# Fitting a helical minibinder to the loops of a SET domain

A site built mostly from loops poses a mixed chemical problem: aromatic rings and prolines that favor burial lie beside acidic side chains and backbone groups that need water or a polar partner. The target here is a SET domain-containing protein-lysine N-methyltransferase from Acidiferrobacter, possibly one domain of the full protein. All structures and binding outcomes below are computed, not measured.

Target sequence: MIYVRESPQHGRGVFAGECIAAGTTLIRFGGPLLMRAQVDFGDYHLQVGDDLYLGPSGAADDFVNHSCAPNAGFADGLALKALRDIAAHEEITWDYSCAIDEADFPGFPCACGAVSCRGLVRSFRHLEPTVRERLRPWALPYLRDRYRA

Starting binder: NKEELLKMFEEVKELIFDLLIKNKDMSKEEKMEIADKLFDELDEKFTDPESQEEIEKERRLWRSVIFIFHKANN

Folding the sequences together gives this model.
Amino acid sequence: MIYVRESPQHGRGVFAGECIAAGTTLIRFGGPLLMRAQVDFGDYHLQVGDDLYLGPSGAADDFVNHSCAPNAGFADGLALKALRDIAAHEEITWDYSCAIDEADFPGFPCACGAVSCRGLVRSFRHLEPTVRERLRPWALPYLRDRYRA
Amino acid sequence: NKEELLKMFEEVKELIFDLLIKNKDMSKEEKMEIADKLFDELDEKFTDPESQEEIEKERRLWRSVIFIFHKANN
Repeated sequence: MIYVRESPQHGRGVFAGECIAAGTTLIRFGGPLLMRAQVDFGDYHLQVGDDLYLGPSGAADDFVNHSCAPNAGFADGLALKALRDIAAHEEITWDYSCAIDEADFPGFPCACGAVSCRGLVRSFRHLEPTVRERLRPWALPYLRDRYRA
Repeated sequence: NKEELLKMFEEVKELIFDLLIKNKDMSKEEKMEIADKLFDELDEKFTDPESQEEIEKERRLWRSVIFIFHKANN
């Protein structure tokens, strides 16, 4: 269903191996469950709670890239689901703000090329209210619950 | 002096964002090494334990930012 591709020019990404219907589970995020003090922030990690992270899984979930106009989101726990039909060989992306909620996180510059690109990808708490409400259904459960309207 | 340390953190923030924006062909590891050297300089200037703890927290934060930047923009 999906495959990892890497190239000398672009690093790694995750791609559809065939056409994928909206609502399909694409990948489940995994890895060791770590307290914040145990996390190597220079390696793969995913914030799943205030003091709770997943470390490197060594599998495809580590390599899914960011987009401000993604085709995937978190709708069921740690499962990344297709938000729309995805064409064969299309890159699978999700919005990284949907899994970051650190008060001191300064953000990172983004040039994903989307018309709606935010330019700076920030913690969920620091998003403009309209952006946060739009993304909330696709955020990890702890964020979805915390920012419920 | 805590006020002086916080001012230095703002200067480091500006330098690292500039590094990310202007040096897209530089590797993640090279960027992390440059950031580490900036924090090593702060470690040498602010030797009290409380400052050292804050510098380590800030160092880890910026390693995360550099890693995520590279992951997100492959």

The 74-residue binder meets the target mainly through helix 3, with support from helix 1. Each trial changes binder residues in the template, meaning the best design so far.

## The contact face of helix 3

Trial 1, Phe67→Lys + Asn73→Trp, is predicted to weaken binding greatly. In the template, Phe67 rests on target Gly42, Asp43 and Tyr44, while Asn73 hydrogen-bonds to the backbone of target Pro109. Giving up both a flat ring and a small polar group could be costly, but the variant has no reliable pose in which to check.

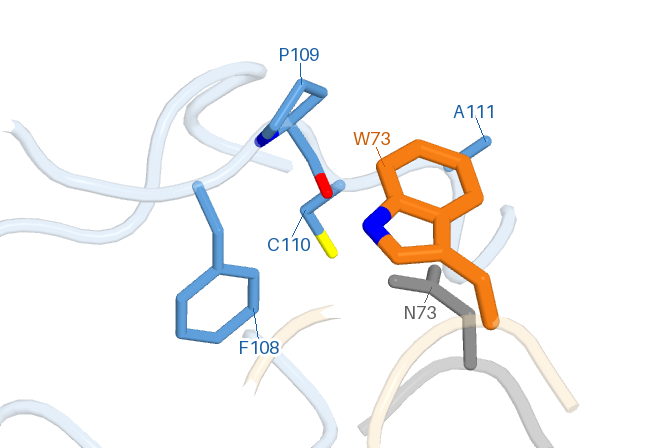
Asn73→Trp laid onto the earlier pose near target Phe108, Pro109, Cys110 and Ala111, with the old side chain gray, the new one orange and target residues blue. Only one of the repeated predictions is pictured each time, with dashes for its possible hydrogen bonds; a bond that most other predictions lack is treated as absent in the text.

In trial 2, Val65→Phe is predicted to be very harmful. Val65 sits against target Phe105 and Pro106, and the variant cannot be placed with confidence. A phenyl ring is probably too bulky for this spot.

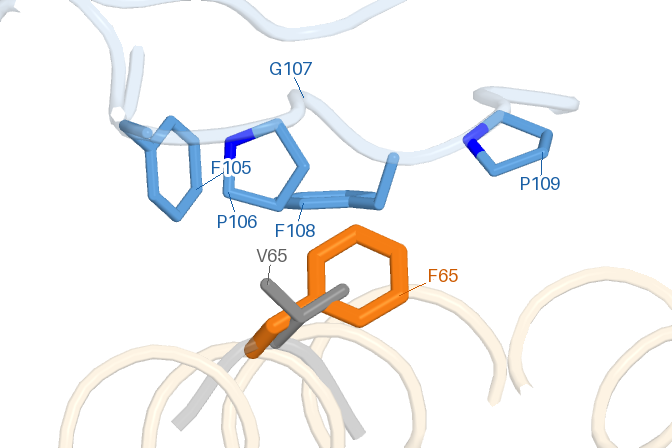
Val65→Phe beside target residues Phe105 through Pro109.

Ser64→Trp, in trial 3, is predicted to strengthen binding greatly. Serine touches only target Phe41, whereas tryptophan also reaches target Ile100, Glu102 and Phe105 and hydrogen-bonds to target His45. The indole apparently fills a largely hydrophobic space that serine leaves empty. This variant becomes the template.

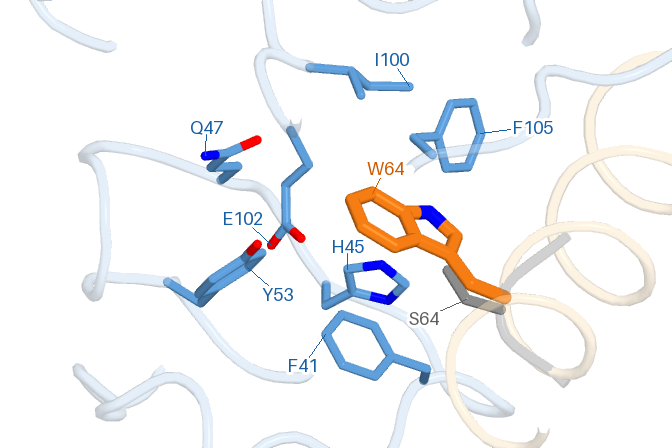
Ser64→Trp among target Phe41, His45, Gln47, Tyr53, Ile100, Glu102 and Phe105.

Trial 4 brings Val65→Ala + Phe67→Val, which is predicted to weaken binding. Ala65 keeps target Phe105 and Pro106 but loses Gly107 and Phe108. Val67 covers the same target stretch as the ring, Gly42 to Tyr44, with a smaller side chain. Either reduction could be responsible, and neither is kept.

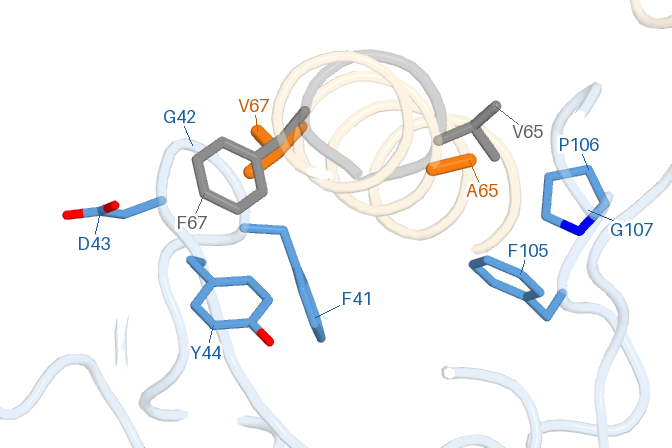
Phe67→Val and Val65→Ala near target Phe41 to Tyr44 and Phe105 to Gly107.

Trial 5, Ile68→Leu, is predicted to be harmless, with no clear gain. Both isomers lie against target Tyr96 and Phe108, and leucine adds Phe105, while binder Trp64 loses its hydrogen bond to target His45. This aromatic patch seems to accept either shape. The template keeps isoleucine.

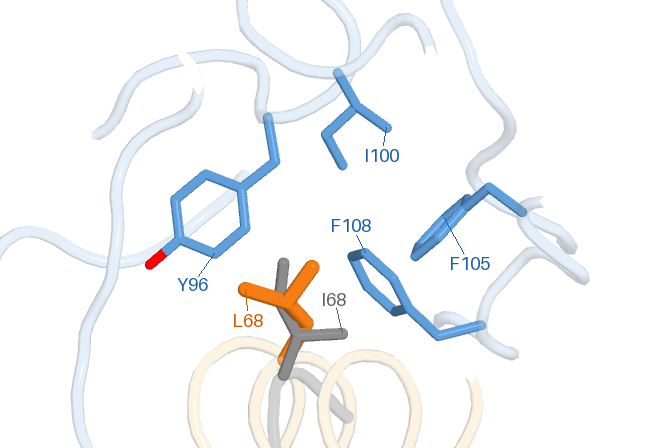
Ile68→Leu against target Tyr96, Ile100, Phe105 and Phe108.

For trial 6, Arg60→Leu + Leu61→Phe, the prediction is much weaker binding. Arg60 hydrogen-bonds to the backbone of target Arg36 and Val39, whereas leucine only grazes target Phe41. Phe61 extends its predecessor's reach from target Asp104 and Pro106 to Arg36, Phe41, Glu102 and Phe105. That wider contact may not repay the lost hydrogen bonds, or it may itself be crowding.

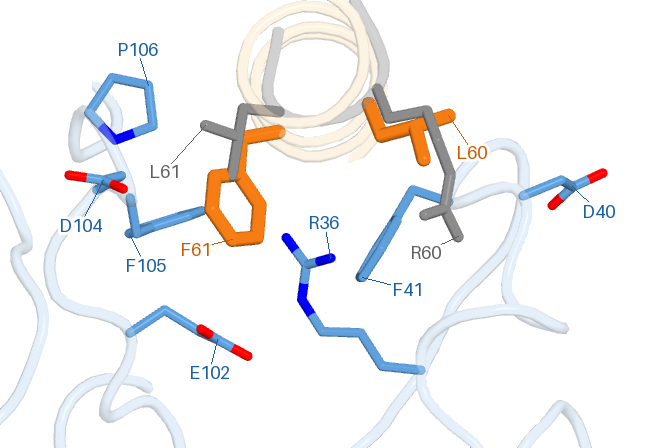
Leu61→Phe and Arg60→Leu near target Arg36, Phe41, Glu102, Asp104, Phe105 and Pro106.

## Helix 1 and its neighbors on helix 3

Trial 7 combines Lys13→Glu + Ile68→Leu and is predicted to be helpful. Position 13, in helix 1, makes no lasting target contact with either residue. Leu68 again adds target Phe105, and binder Lys57 gains a salt bridge to target Asp104. Since leucine alone made little difference, Glu13 or the pairing seems to matter, though no direct contact explains how. Both changes enter the template.

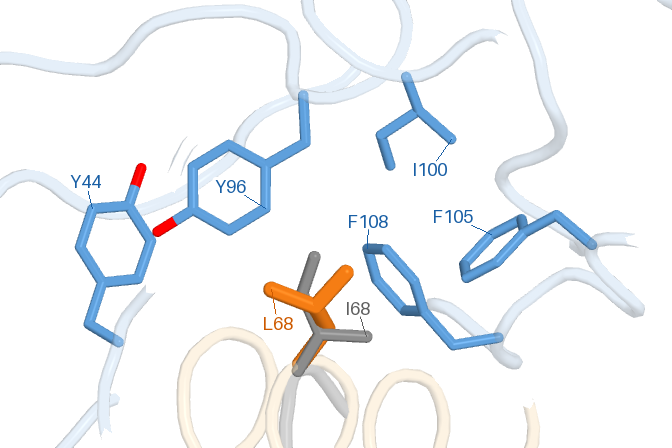
Ile68→Leu with target Tyr44, Tyr96, Ile100, Phe105 and Phe108.

In trial 8, Glu3→Pro + Val12→Ser is predicted to leave binding about the same. These helix 1 positions have no steady contact with the target before or after, which fits the outcome. Neither change is carried forward.

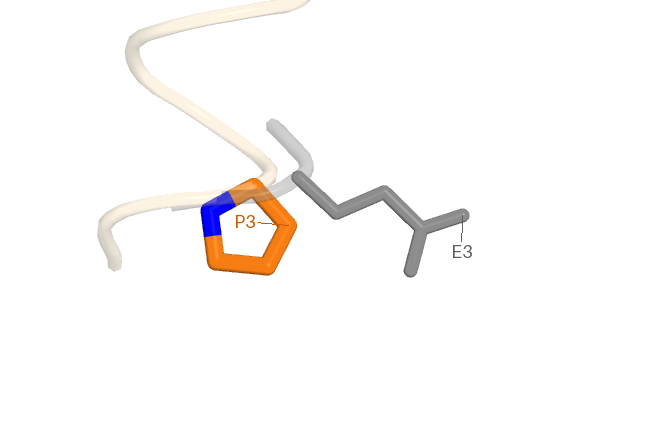
Glu3→Pro, with no target residue close enough to draw.

A large loss of binding is predicted for trial 9, Phe69→Leu. Leucine still meets target Pro109 from helix 3, as the ring did, but in helix 1 Phe17 loses target Pro106 and Pro109, and Leu20 loses Pro109. Aromatic rings stack well on proline, and this one may also brace helix 1 against the loop.

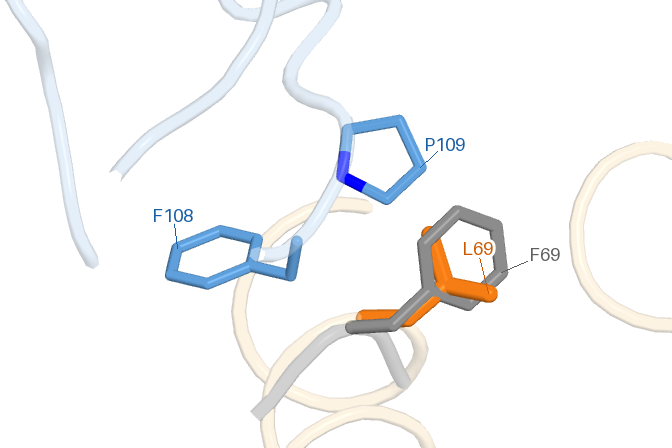
Phe69→Leu next to target Phe108 and Pro109.

## The edge beside target Asp40

Trial 10, Val12→Ser + Arg63→Lys, is predicted to be very harmful. Arg63, in helix 3, hydrogen-bonds to the backbone of target Asp40, but lysine merely brushes target Phe41. Ser12 stays off the interface, although a polar residue there might loosen the binder's own packing.

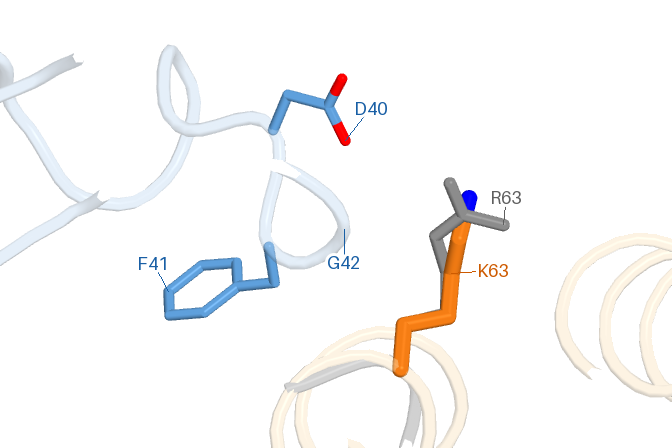
Arg63→Lys by target Asp40, Phe41 and Gly42.

Trial 11 makes Arg63→Lys alone, and binding is predicted to weaken. Lysine now forms a salt bridge with target Asp40 and touches Gly42, in place of the backbone hydrogen bond. Charge alone apparently cannot replace arginine's broad guanidinium group. The milder loss suggests that Ser12 added harm in trial 10, despite being tolerated in trial 8. Arg63 stays.

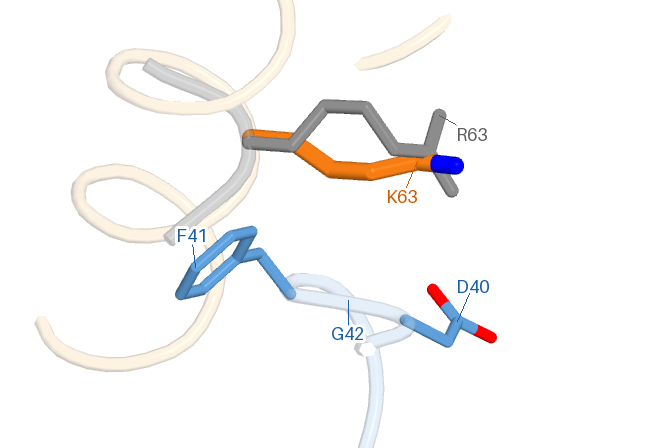
Arg63→Lys alongside target Asp40, Phe41 and Gly42.

## The target loop from Asp104 to Ala111

Glu58→His + Val65→Ala, in trial 12, is predicted to strengthen binding. Glu58, in helix 3, has no steady partner, while histidine lies against target Asp104 and removes a negative charge near it. Ala65 again keeps only target Phe105 and Pro106, but binder Leu68 gains target Tyr44 and Phe69 gains target Phe108, so the helix may settle closer. The credit cannot be divided, and both changes join the template.

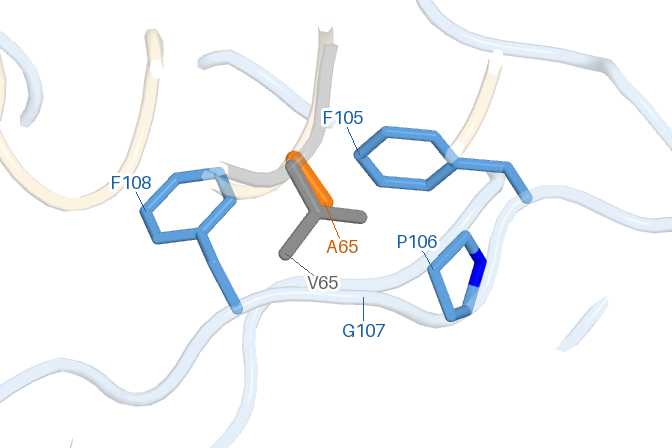
Val65→Ala facing target Phe105, Pro106, Gly107 and Phe108.

Trial 13, Ala65→Leu + Asn73→Glu, is predicted to weaken binding sharply. Leu65 adds target Gly107 and Phe108, yet binder Leu20, Leu61 and Leu68 each lose contact somewhere, as if wedged away. Asn73 hydrogen-bonds to the backbone of target Pro109 and Ala111, whereas glutamate hardly reaches Ala111. Glutamate cannot donate to a backbone carbonyl, so both changes are plausible causes.

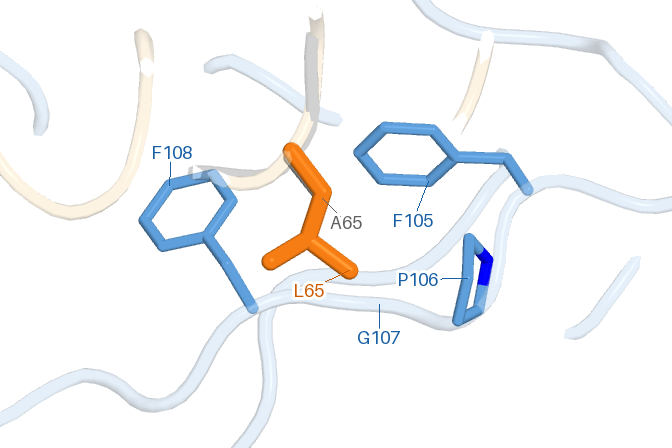
Ala65→Leu facing target residues Phe105 through Phe108.

In trial 14, Lys57→Leu + Ala65→Val is predicted to be very harmful. Leucine cannot make the salt bridge from helix 3 to target Asp104, and valine restores bulk against target Phe105 and Pro106. Earlier templates accommodate valine, which casts suspicion on the lost charge, but no dependable pose emerges to support this.

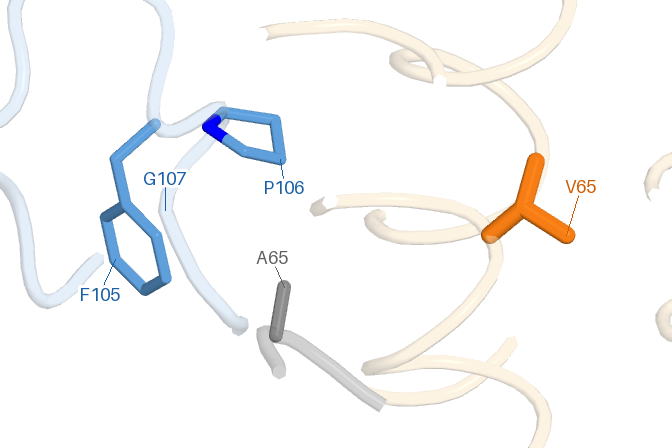
Ala65→Val laid onto the earlier pose near target Phe105, Pro106 and Gly107.

## The rims and the binder's C-terminus

Weaker binding is predicted for trial 15, Arg60→Leu + Phe69→Met. Leu60 keeps contact with target Phe41 but loses arginine's hydrogen bonds to the backbone of target Arg36 and Ala37. Met69 retains target Phe108 and Pro109, though without a rigid ring. The result echoes trials 6 and 9 without separating the two effects.

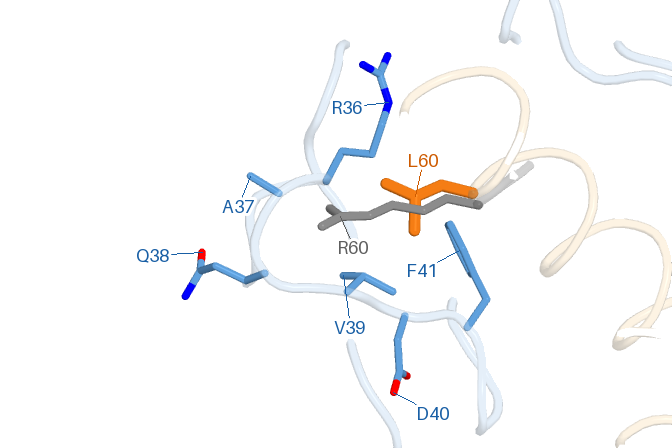
Arg60→Leu along target residues Arg36 through Phe41.

Trial 16 pairs Lys57→Met + Arg63→Lys and is predicted to weaken binding greatly. Met57 gives up the salt bridge to target Asp104 and finds no steady replacement. Lys63 rests on target Phe41, where arginine only skimmed Asp40 and Phe41. The whole pose shifts, and binder Trp64 loses target Gln47. The salt bridge may help position the helix, but Lys63 was also unfavorable alone.

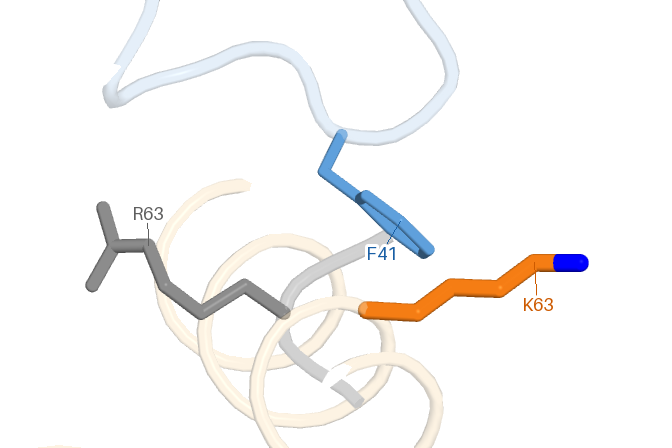
Arg63→Lys near target Phe41, with the old binder laid onto the new pose.

Leu20→Val + Phe67→Asn, in trial 17, is predicted to be harmful. The shorter Val20, in helix 1, no longer reaches target Pro109. Asn67 hydrogen-bonds to the backbone of target Gly42 and still touches Asp43, but loses Tyr44. The new polar bond probably cannot repay the hydrophobic contact lost at these positions.

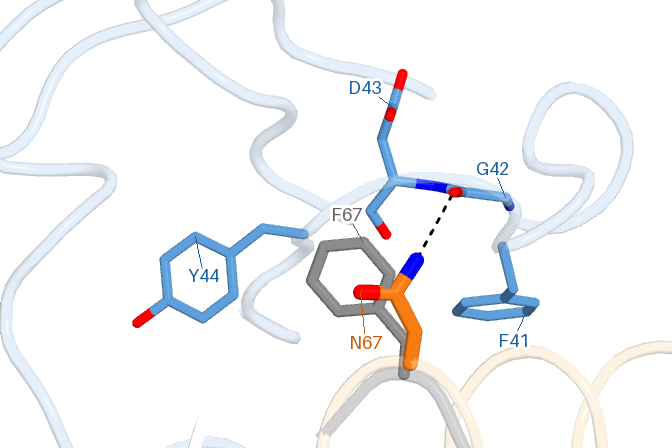
Phe67→Asn beside target Phe41, Gly42, Asp43 and Tyr44.

With Leu68→Lys + Asn74→Thr in trial 18, binding is predicted to weaken. Lys68 keeps target Tyr96 and Phe108 but loses Tyr44 and Phe105, and binder Lys71 loses its hydrogen bonds to the backbone of target Asp62 and Val64. At the binder's tail, Asn74 touches target Gly11, while Thr74 makes backbone-to-backbone hydrogen bonds with target Gln9, His10 and Gly11. Placing a charge among aromatic rings plausibly outweighs that gain.

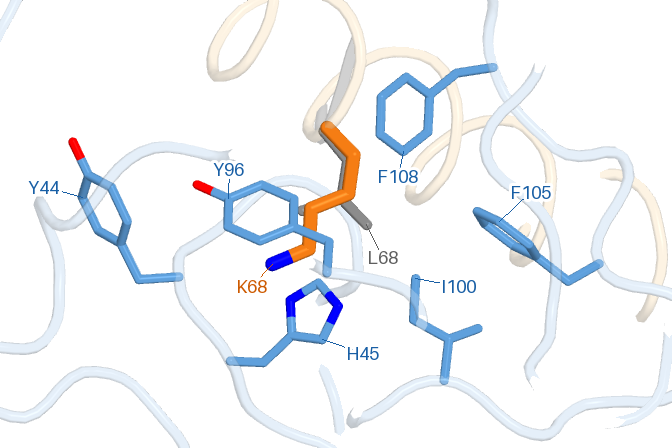
Leu68→Lys among target Tyr44, His45, Tyr96, Ile100, Phe105 and Phe108.

## What this target wants from a binder

The best design is the template from trial 12, carrying Lys13→Glu + Glu58→His + Ser64→Trp + Val65→Ala + Ile68→Leu. It has a confidently modelled interface and is predicted to bind much more strongly than the starting design.

Final binder: NKEELLKMFEEVEELIFDLLIKNKDMSKEEKMEIADKLFDELDEKFTDPESQEEIEKHRRLWRWAIFLFHKANN

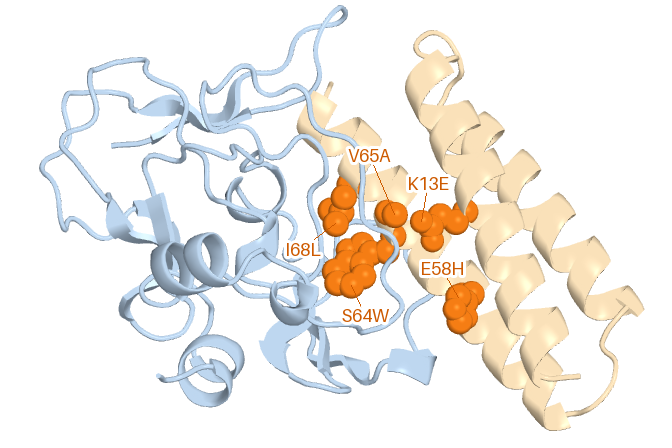
The whole final complex, with the target pale blue, the binder pale orange and side chains that differ from the start as orange spheres.

The predictions favor a hydrophobic center on helix 3 with side chains sized to each spot. The clearest gain is tryptophan at binder position 64, which ends up among target Phe41, Gln47, Tyr53, Ile100 and Phe105. Position 65 suits a small residue, alanine or valine, and position 68 suits leucine or isoleucine. Phenylalanine is favored at 69, on target Phe108 and Pro109, and apparently at 67, along target Gly42 to Tyr44. Binder Phe17, Leu20 and Ile21 help cover target Pro109 from helix 1.

Around that center, the predictions favor retaining polar partners: binder Lys57 and His58 by target Asp104, Arg60 and Asn73 against target backbone, and Arg63 near target Asp40. Binder Lys71, never varied, hydrogen-bonds to target Asn65, Tyr96 and nearby backbone. Much of this evidence comes from paired changes, so individual roles remain inferences.

The predictions argue against bulk at 65, charge at 68, smaller replacements for the rings at 67 and 69, lysine at 63, and hydrophobic replacements at 57 and 60. A variant that gains a contact can still have weaker predicted binding, so each change should be judged by what happens across the whole interface.